Engineer: The target is a DeoR family transcriptional regulator from Enterobacterales: MCWCPEASSSPGRVAHEPSHQVKTALAMTQKAAIGKLAASLVQPGSCIYLDAGTTTLAIAQHLIHMESLTVVTNDFVIADYLLDNSNCTIIHTGGAVCRENRSCVGEAAATMLRSLMIDQAFISASSWSVRGISTPAEDKVTVKRAIASASRQRVFGL

The starting design is a 64-residue minibinder: MDEDMTEEELYERAKDLEKKYGVRFKYKPGPLFMIVDNPDVTEEELDELLKFMERLYKFLKKKQ

Here is the predicted structure of the unmutated complex.
Amino acid sequence: MCWCPEASSSPGRVAHEPSHQVKTALAMTQKAAIGKLAASLVQPGSCIYLDAGTTTLAIAQHLIHMESLTVVTNDFVIADYLLDNSNCTIIHTGGAVCRENRSCVGEAAATMLRSLMIDQAFISASSWSVRGISTPAEDKVTVKRAIASASRQRVFGL
Amino acid sequence: MDEDMTEEELYERAKDLEKKYGVRFKYKPGPLFMIVDNPDVTEEELDELLKFMERLYKFLKKKQ
């Protein structure tokens, strides 16, 4: 049985503790900058990959209104967000679940990626070059190489 | 390189790396992005670029 989507998402309703006006203004400025940079790189009708990360989640948040977007991700947080908040086509890679990262790794994920034509892959730079604490290096390397081979362009963010 | 580069040295190094590898750095203000057209760089070259990117990011955070 599938888990009911509304439990993971409804969420995230922006009933944040009210941050003071300064924190709210800074957060909106940072999100606007992220959205502007992403929008300048992404065309309607394109296929993008979003890796796990807070920067890539912020990119998702600013691209949900773009027409005919296809988003590929191995991350459950980004996939859940897009399910609740967008009409884009969502492709989750699947694969072996890394619970700590809430994402999928391994050869199955890599095989799915190799079957795709990705215009831009958005990646957290820290996750690309670091040995994960719990995920075997081979499972990460195979996915990294698949992203590199499937994508016309990689955009690394910090 | 563990010593902080000057602001000018960091920006000149970024320009040099853009020319050498055909990458593009985007920053100001906000997140730092590096754009790589596949397959223009090797894994070893990418490691060099990512190490530099981290240093540039630390400098940009410190300015803010």

How does it sit?

Analyst: All structures and binding effects here are computed, not measured, and may be mistaken. The binder's second strand pairs with a target strand, its Leu32, Met34 and Val36 making backbone hydrogen bonds to target Leu158, Phe156 and Arg154. Binder Phe33 lies against target Leu37 and Val155. From the binder's second helix, Leu46, Leu50 and Met53 gather around target Phe156.

Engineer: Would K26Q+I35F+D37G+L50M be expected to raise or lower binding relative to this starting reference?

Analyst: It is predicted to lower it sharply. In the reference, binder Ile35 rests on target Gln153 and Val155, and binder Asp37 hydrogen-bonds to that glutamine. The variant has no reliable pose, so contacts cannot explain the drop.

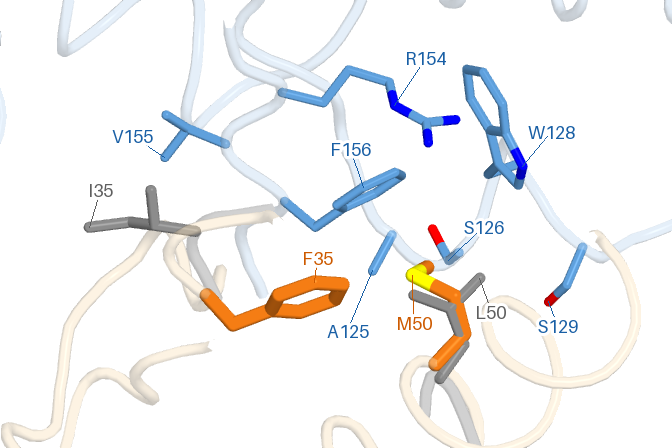
I35F+L50M laid onto the reference pose, with old side chains gray, new ones orange, and target residues including Trp128, Val155 and Phe156 blue. Only one of the repeated predictions is pictured each time, with dashes for its possible hydrogen bonds; the text goes by what most predictions agree on, which may be fewer bonds.

Engineer: How does M34I+L50I compare with the reference?

Analyst: Its predicted affinity falls short. Binder position 34 keeps its contacts, but Ile50 misses target Ala125, which leucine reaches. Binder Asn38 also loses hydrogen bonds to the target backbone. Either loss could contribute.

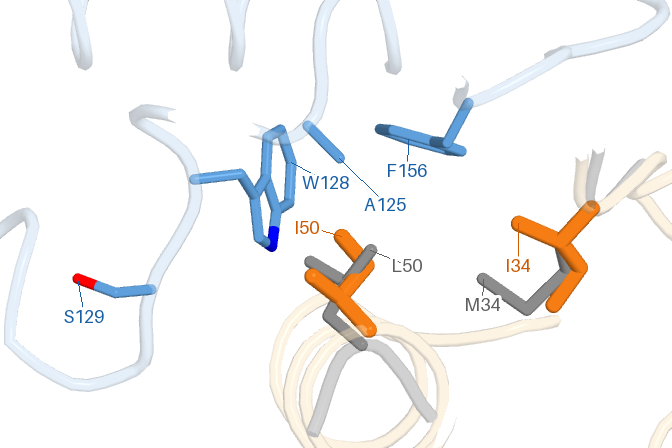
M34I+L50I beside target Ala125, Trp128 and Phe156.

Engineer: Would L32Y+N38R+L50H+Y57A be expected to hold the target more firmly?

Analyst: No, far less firmly, by prediction. Binder Tyr32 loses the backbone bond to target Leu158, and the small Ala57 no longer covers that leucine. Binder Arg38 gives up most of asparagine's network, while His50 retains only target Trp128. Both strand pairing and hydrophobic cover seem to suffer.

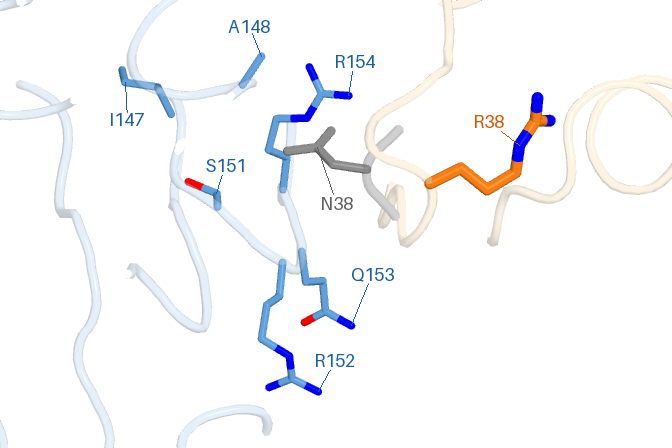
N38R near target Ser151, Arg152 and Arg154.

Engineer: Tell me whether M34L+E43D leaves predicted binding stronger or weaker.

Analyst: Stronger, as modelled, and this becomes the reference. Binder Leu34 bonds to and lies against target Phe156 just as methionine does, while the shorter Asp43 drops the salt bridge to target Arg145. Binder Asp37 gains packing with target Gln153, but Leu32 and Asn38 in the binder lose hydrogen bonds. The contacts do not readily explain the gain.

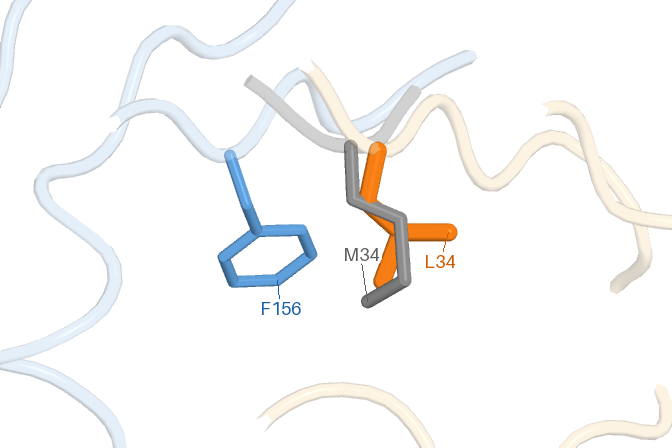
M34L beside target Phe156.

Engineer: Is F33L+D37S+D47E+E54R predicted to raise or lower binding?

Analyst: Most likely lower it greatly. In the reference, binder Phe33 nestles among target Ile34, Leu37, Ala38, Val155 and Gly157, whereas binder Asp47 and Glu54 make little or no contact. The variant cannot be placed with confidence, leaving the cause open.

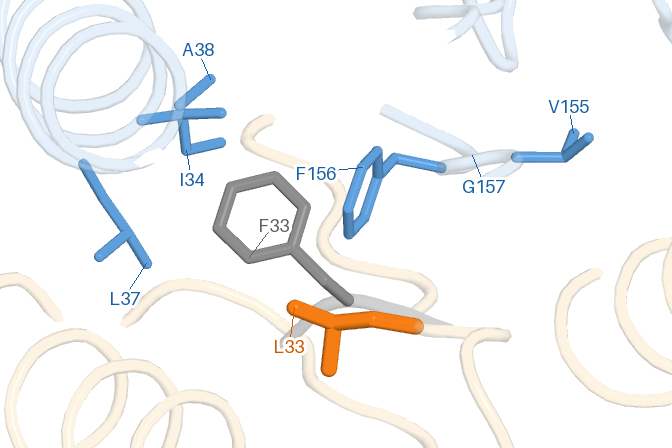
F33L among target Ile34, Leu37, Ala38 and Val155.

Engineer: How does the modelled affinity of D37S+M53Q compare?

Analyst: It is predicted to trail the reference. Binder Ser37 keeps the hydrogen bond to target Gln153 but loses the packing. Binder Gln53 trades methionine's contact with target Phe156, Gly157 and Leu158 for a hydrogen bond to the backbone, plausibly a poor exchange on a nonpolar surface.

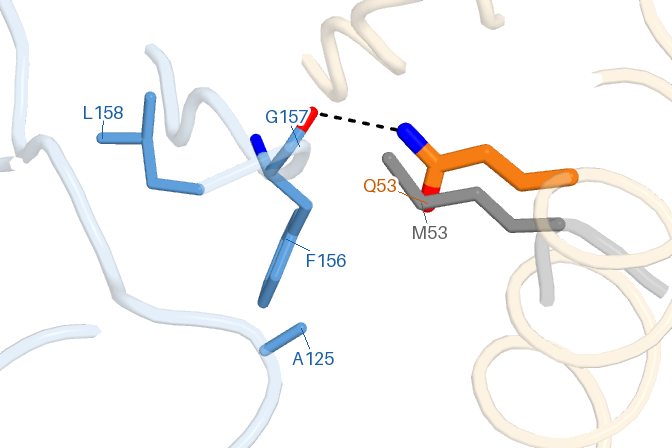
M53Q near target Phe156, Gly157 and Leu158.

Engineer: With F33Y+V36I, is the binder predicted to grip more tightly?

Analyst: No, the expected grip is much looser. Binder Tyr33 hydrogen-bonds to the backbone of target Ile34 but loses target Ala38, while binder Ile36 keeps valine's contacts. Burying a hydroxyl may cost more than its bond repays, though neither mutation appears alone.

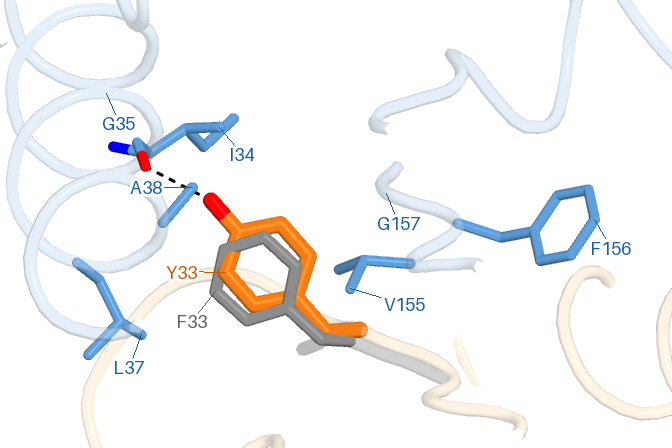
F33Y among target Ile34, Leu37 and Ala38.

Engineer: Is the computed binding better or worse with F33L+V36E?

Analyst: Far worse, the prediction says. Binder Leu33 loses target Ile34 and Gly157. Binder Glu36 forms a salt bridge with target Arg154 but gives up valine's packing against target Phe156. A new charge pair may not compensate for uncovering that ring.

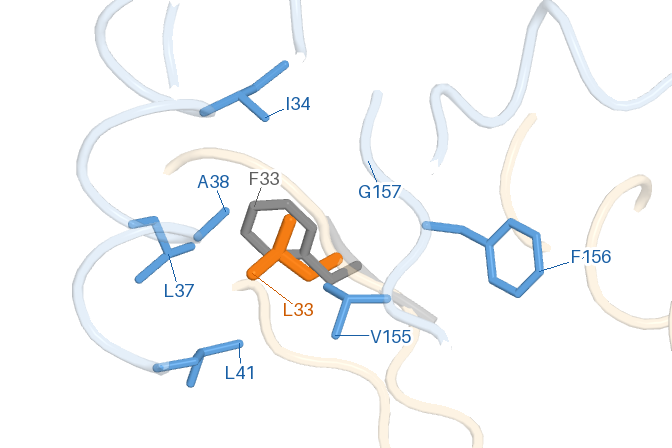
F33L near target Leu37, Ala38 and Val155.

Engineer: Which way would L32K+F33L+L34F+D47E move predicted binding?

Analyst: Steeply down, most likely. Binder Lys32 regains the backbone bond to target Leu158, but Leu33 again reaches less of the target. Binder Phe34 stays on target Phe156, while binder Met53 loses that ring and target Gly157. Perhaps the bulkier side chain at 34 crowds the methionine.

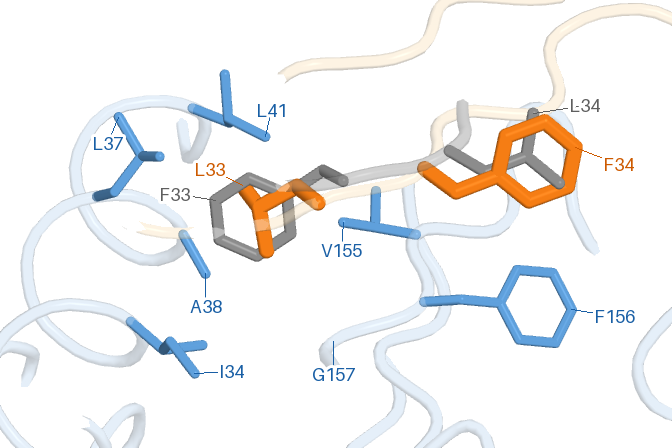
F33L+L34F beside target Leu37, Val155 and Phe156.

Engineer: How does K26Y+M53Q measure up?

Analyst: Its computed affinity is far below the reference. Binder Tyr26 keeps target Leu37 but loses target Leu41, and binder Gln53 again replaces packing with a hydrogen bond. Both variants with that glutamine fare badly, suggesting a nonpolar preference, although each carries another mutation.

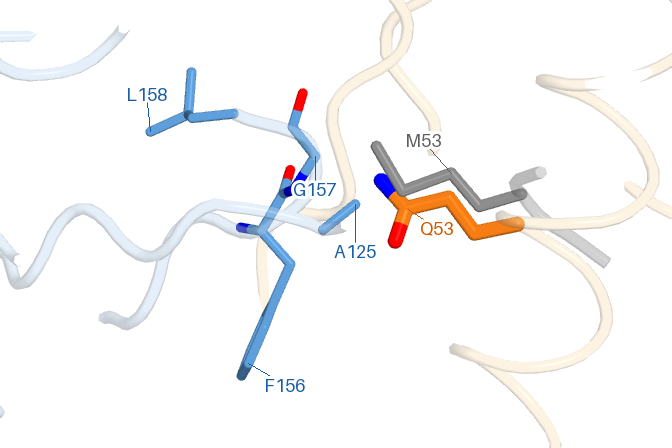
M53Q beside target Ala125, Phe156 and Leu158.

Engineer: Would R24Q+K26R+L34I+L46R be expected to give a firmer hold?

Analyst: No, a much weaker one is predicted. Binder Arg46 still lies against target Trp128 and Phe156, but brings positive charge near target Arg154, probably causing repulsion. The binder's Ile34 stops packing against that phenylalanine, and its Arg26 only grazes target Leu37 and Leu41.

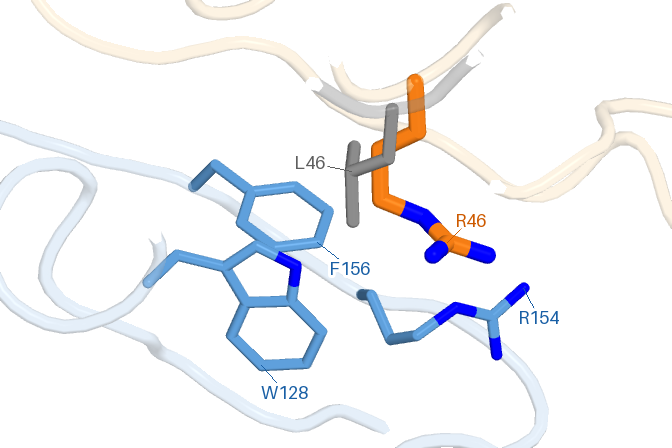
L46R near target Trp128, Arg154 and Phe156.

Engineer: Tell me whether V36K+L50F is predicted to bind the target better or worse than the reference.

Analyst: Much worse, as modelled. Binder Lys36 loses valine's backbone bond to target Arg154 and its contact with target Phe156, while binder Phe50 adds target Ala125. The pose shifts, with binder Phe33 now bonding to target Phe156. Charge repulsion or extra bulk could be upsetting the strand alignment.

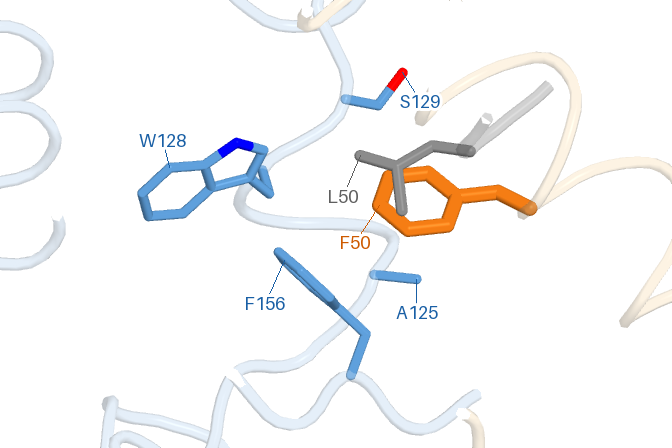
L50F among target Ala125, Trp128 and Phe156.

Engineer: Would F33W+L34R+V36I+Y57L be expected to raise binding or lower it?

Analyst: Most likely lower it substantially. No dependable pose emerges, so any explanation is tentative. Binder Leu34 normally covers target Phe156, where a charge seems ill suited, and tryptophan might overfill the space that binder Phe33 occupies.

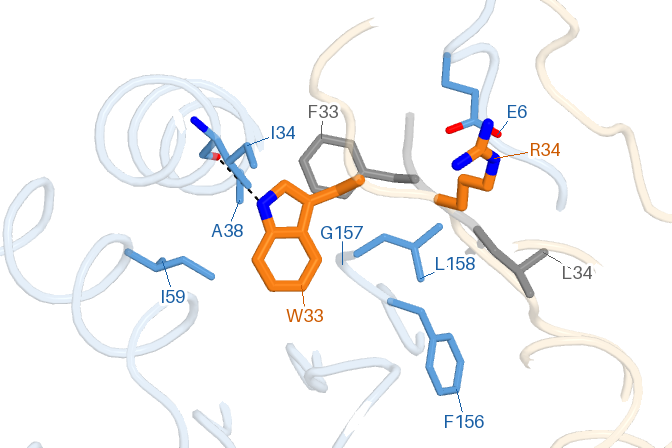
F33W+L34R with target Ile34, Ala38 and Phe156.

Engineer: Where does L32Q+D37S stand against the reference?

Analyst: Far behind in predicted affinity. Binder position 32 only skims the target with either side chain, and Ser37 keeps the hydrogen bond to target Gln153 without the packing. Binder Met53 loses target Gly157. These small changes do not account for so large a drop.

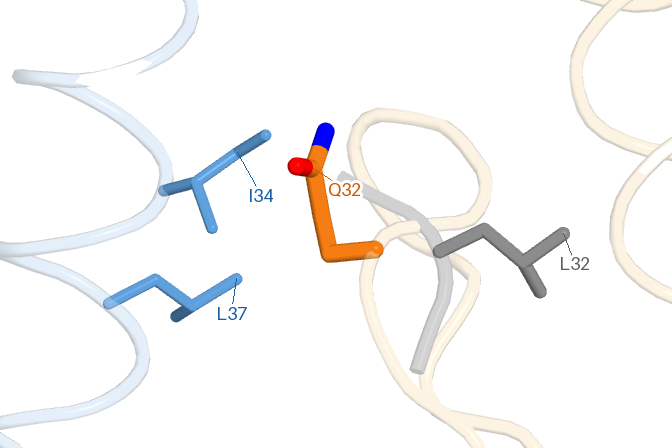
L32Q near target Ile34 and Leu37.

Engineer: Would P29G+P31A+F33L+E54R be expected to hold on more firmly?

Analyst: Yes, more firmly by prediction, making it the new reference. Binder Arg54 hydrogen-bonds to the backbone of target Ala125 and lies along target Leu158, which glutamate hardly reaches. Binder Ala31 keeps proline's contacts, Leu33 trades target Ile34 and Gly157 for target Leu41, and binder Leu32 regains its backbone bond. Removing the prolines may help the strand settle. F33L and E54R also occur together in a losing variant, so the credit belongs to the combination.

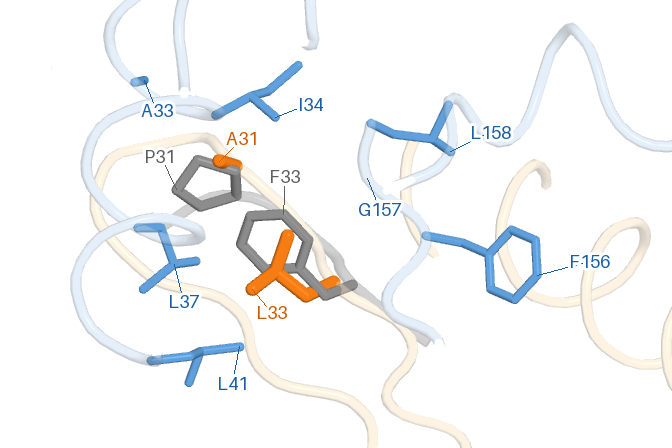
P31A+F33L beside target Ala33, Ile34, Leu37 and Leu41.

Engineer: Tell me whether L33F+I35M+L46Q+R54H is predicted to bind better or worse.

Analyst: Worse, as computed. Binder Phe33 and Met35 both lose target Leu41, and binder His54 lacks arginine's bond to target Ala125. Binder Gln46 keeps its packing and adds a hydrogen bond to target Arg154, apparently too little to compensate.

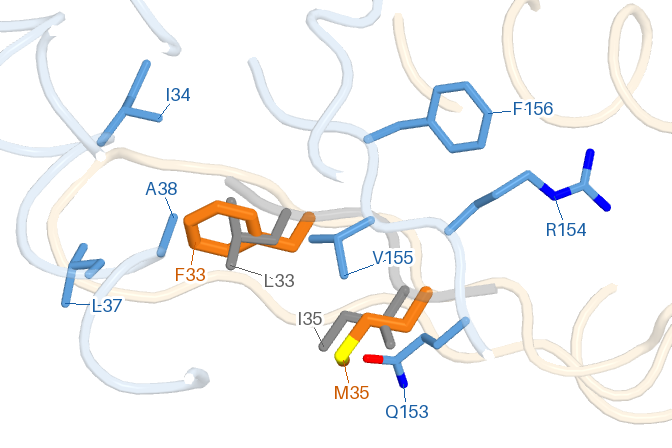
L33F+I35M near target Leu37, Gln153 and Val155.

Engineer: Is A31F+L32I+V36Q+R54M expected to raise or lower binding?

Analyst: Lower it, most likely. The strand pairing survives, but binder Phe31 exchanges target Ala33 and Leu37 for target Leu158. Binder Gln36 leaves target Phe156 and adds a bond to target Arg154, while binder Met54 loses the bond to target Ala125. Any of these could matter.

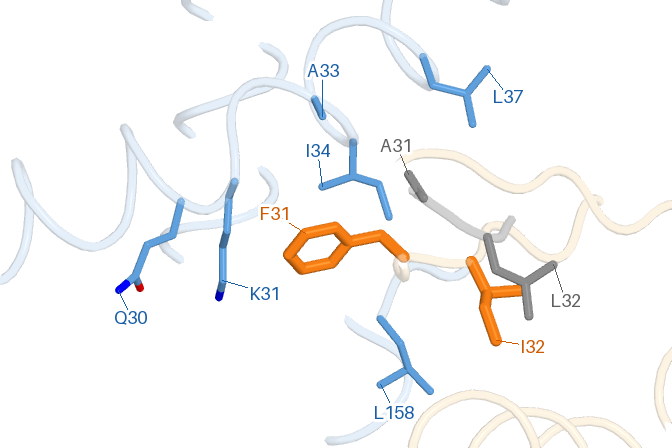
A31F+L32I near target Ala33, Ile34, Leu37 and Leu158.

Engineer: How does G30L+L34D+R54L+K61Q compare?

Analyst: It is predicted to fall far short. Binder Asp34 abandons target Phe156 for target Gln153, and the pose shifts so that binder Leu33 takes over the backbone bond. Binder Leu54 also loses the bond to target Ala125. A carboxylate probably sits poorly against the aromatic ring.

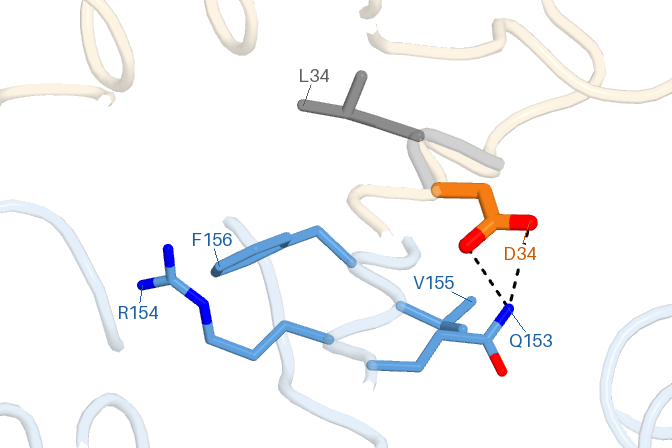
L34D beside target Gln153 and Phe156.

Engineer: With A31S+I35Y+E44R+K61E, would the modelled hold be firmer?

Analyst: No, it is expected to weaken. Binder Ser31 gains hydrogen bonds to target Gln30 and Ile34 but loses target Ala33 and Leu37. Binder Tyr35 retains only target Leu41, and binder Arg44 newly meets target Arg131. The lost packing seems to outweigh the additions.

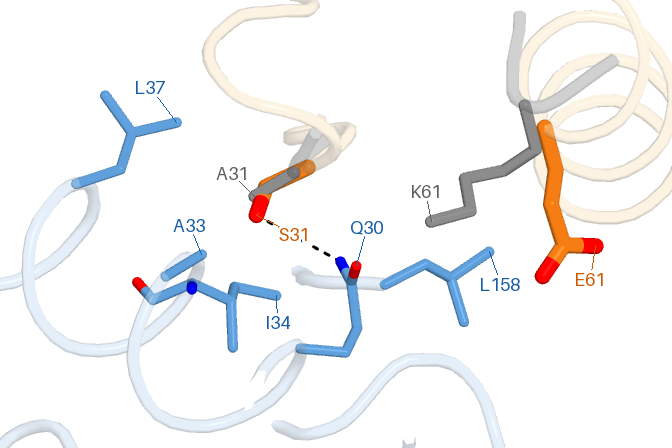
A31S+K61E near target Gln30, Ala33 and Ile34.

Engineer: Which design is best overall?

Analyst: The one carrying M34L+E43D and P29G+P31A+F33L+E54R: MDEDMTEEELYERAKDLEKKYGVRFKYKGGALLLIVDNPDVTDEELDELLKFMRRLYKFLKKKQ

It is predicted to bind far better than the start, with a confidently modelled interface. Here binder Asp43 does reach target Arg145, and binder Tyr57 hydrogen-bonds to target Gln30.

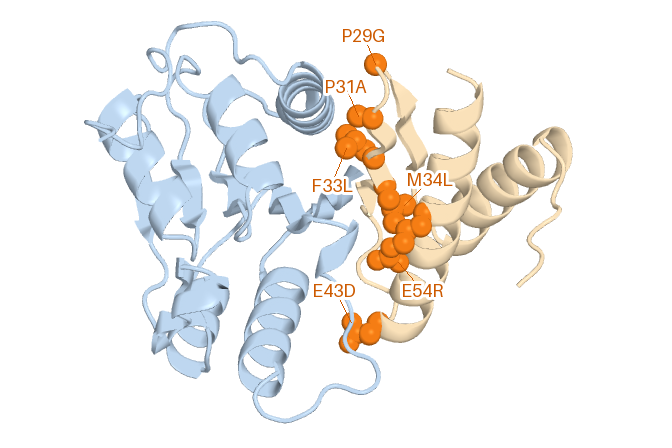
The final complex, with the target pale blue, the binder pale orange, and side chains that differ from the start as orange spheres.

Engineer: What does this target want from a binder?

Analyst: The predictions favor a strand whose positions 32, 34 and 36 pair with the backbone of target Leu158, Phe156 and Arg154, with moderately sized nonpolar side chains on both faces. On one face, binder Ala31, Leu33 and Ile35 cover the target helix around Leu37 and Leu41, along with target Val155. On the other, binder Leu34, Val36, Leu46, Leu50 and Met53 surround target Phe156, the helix leucines also reaching target Trp128. At the rim, binder Asp37, Asp43, Arg54 and Tyr57 supply polar contacts.

The mutations all come in groups, so single-position preferences remain inferences. Still, the predictions argue against charges at binder positions 34, 36 and 46, polar replacements at 50 and 53, and aromatic rings at 31, 34 and 35. They repeatedly favor keeping nonpolar packing over trading it for a hydrogen bond or salt bridge.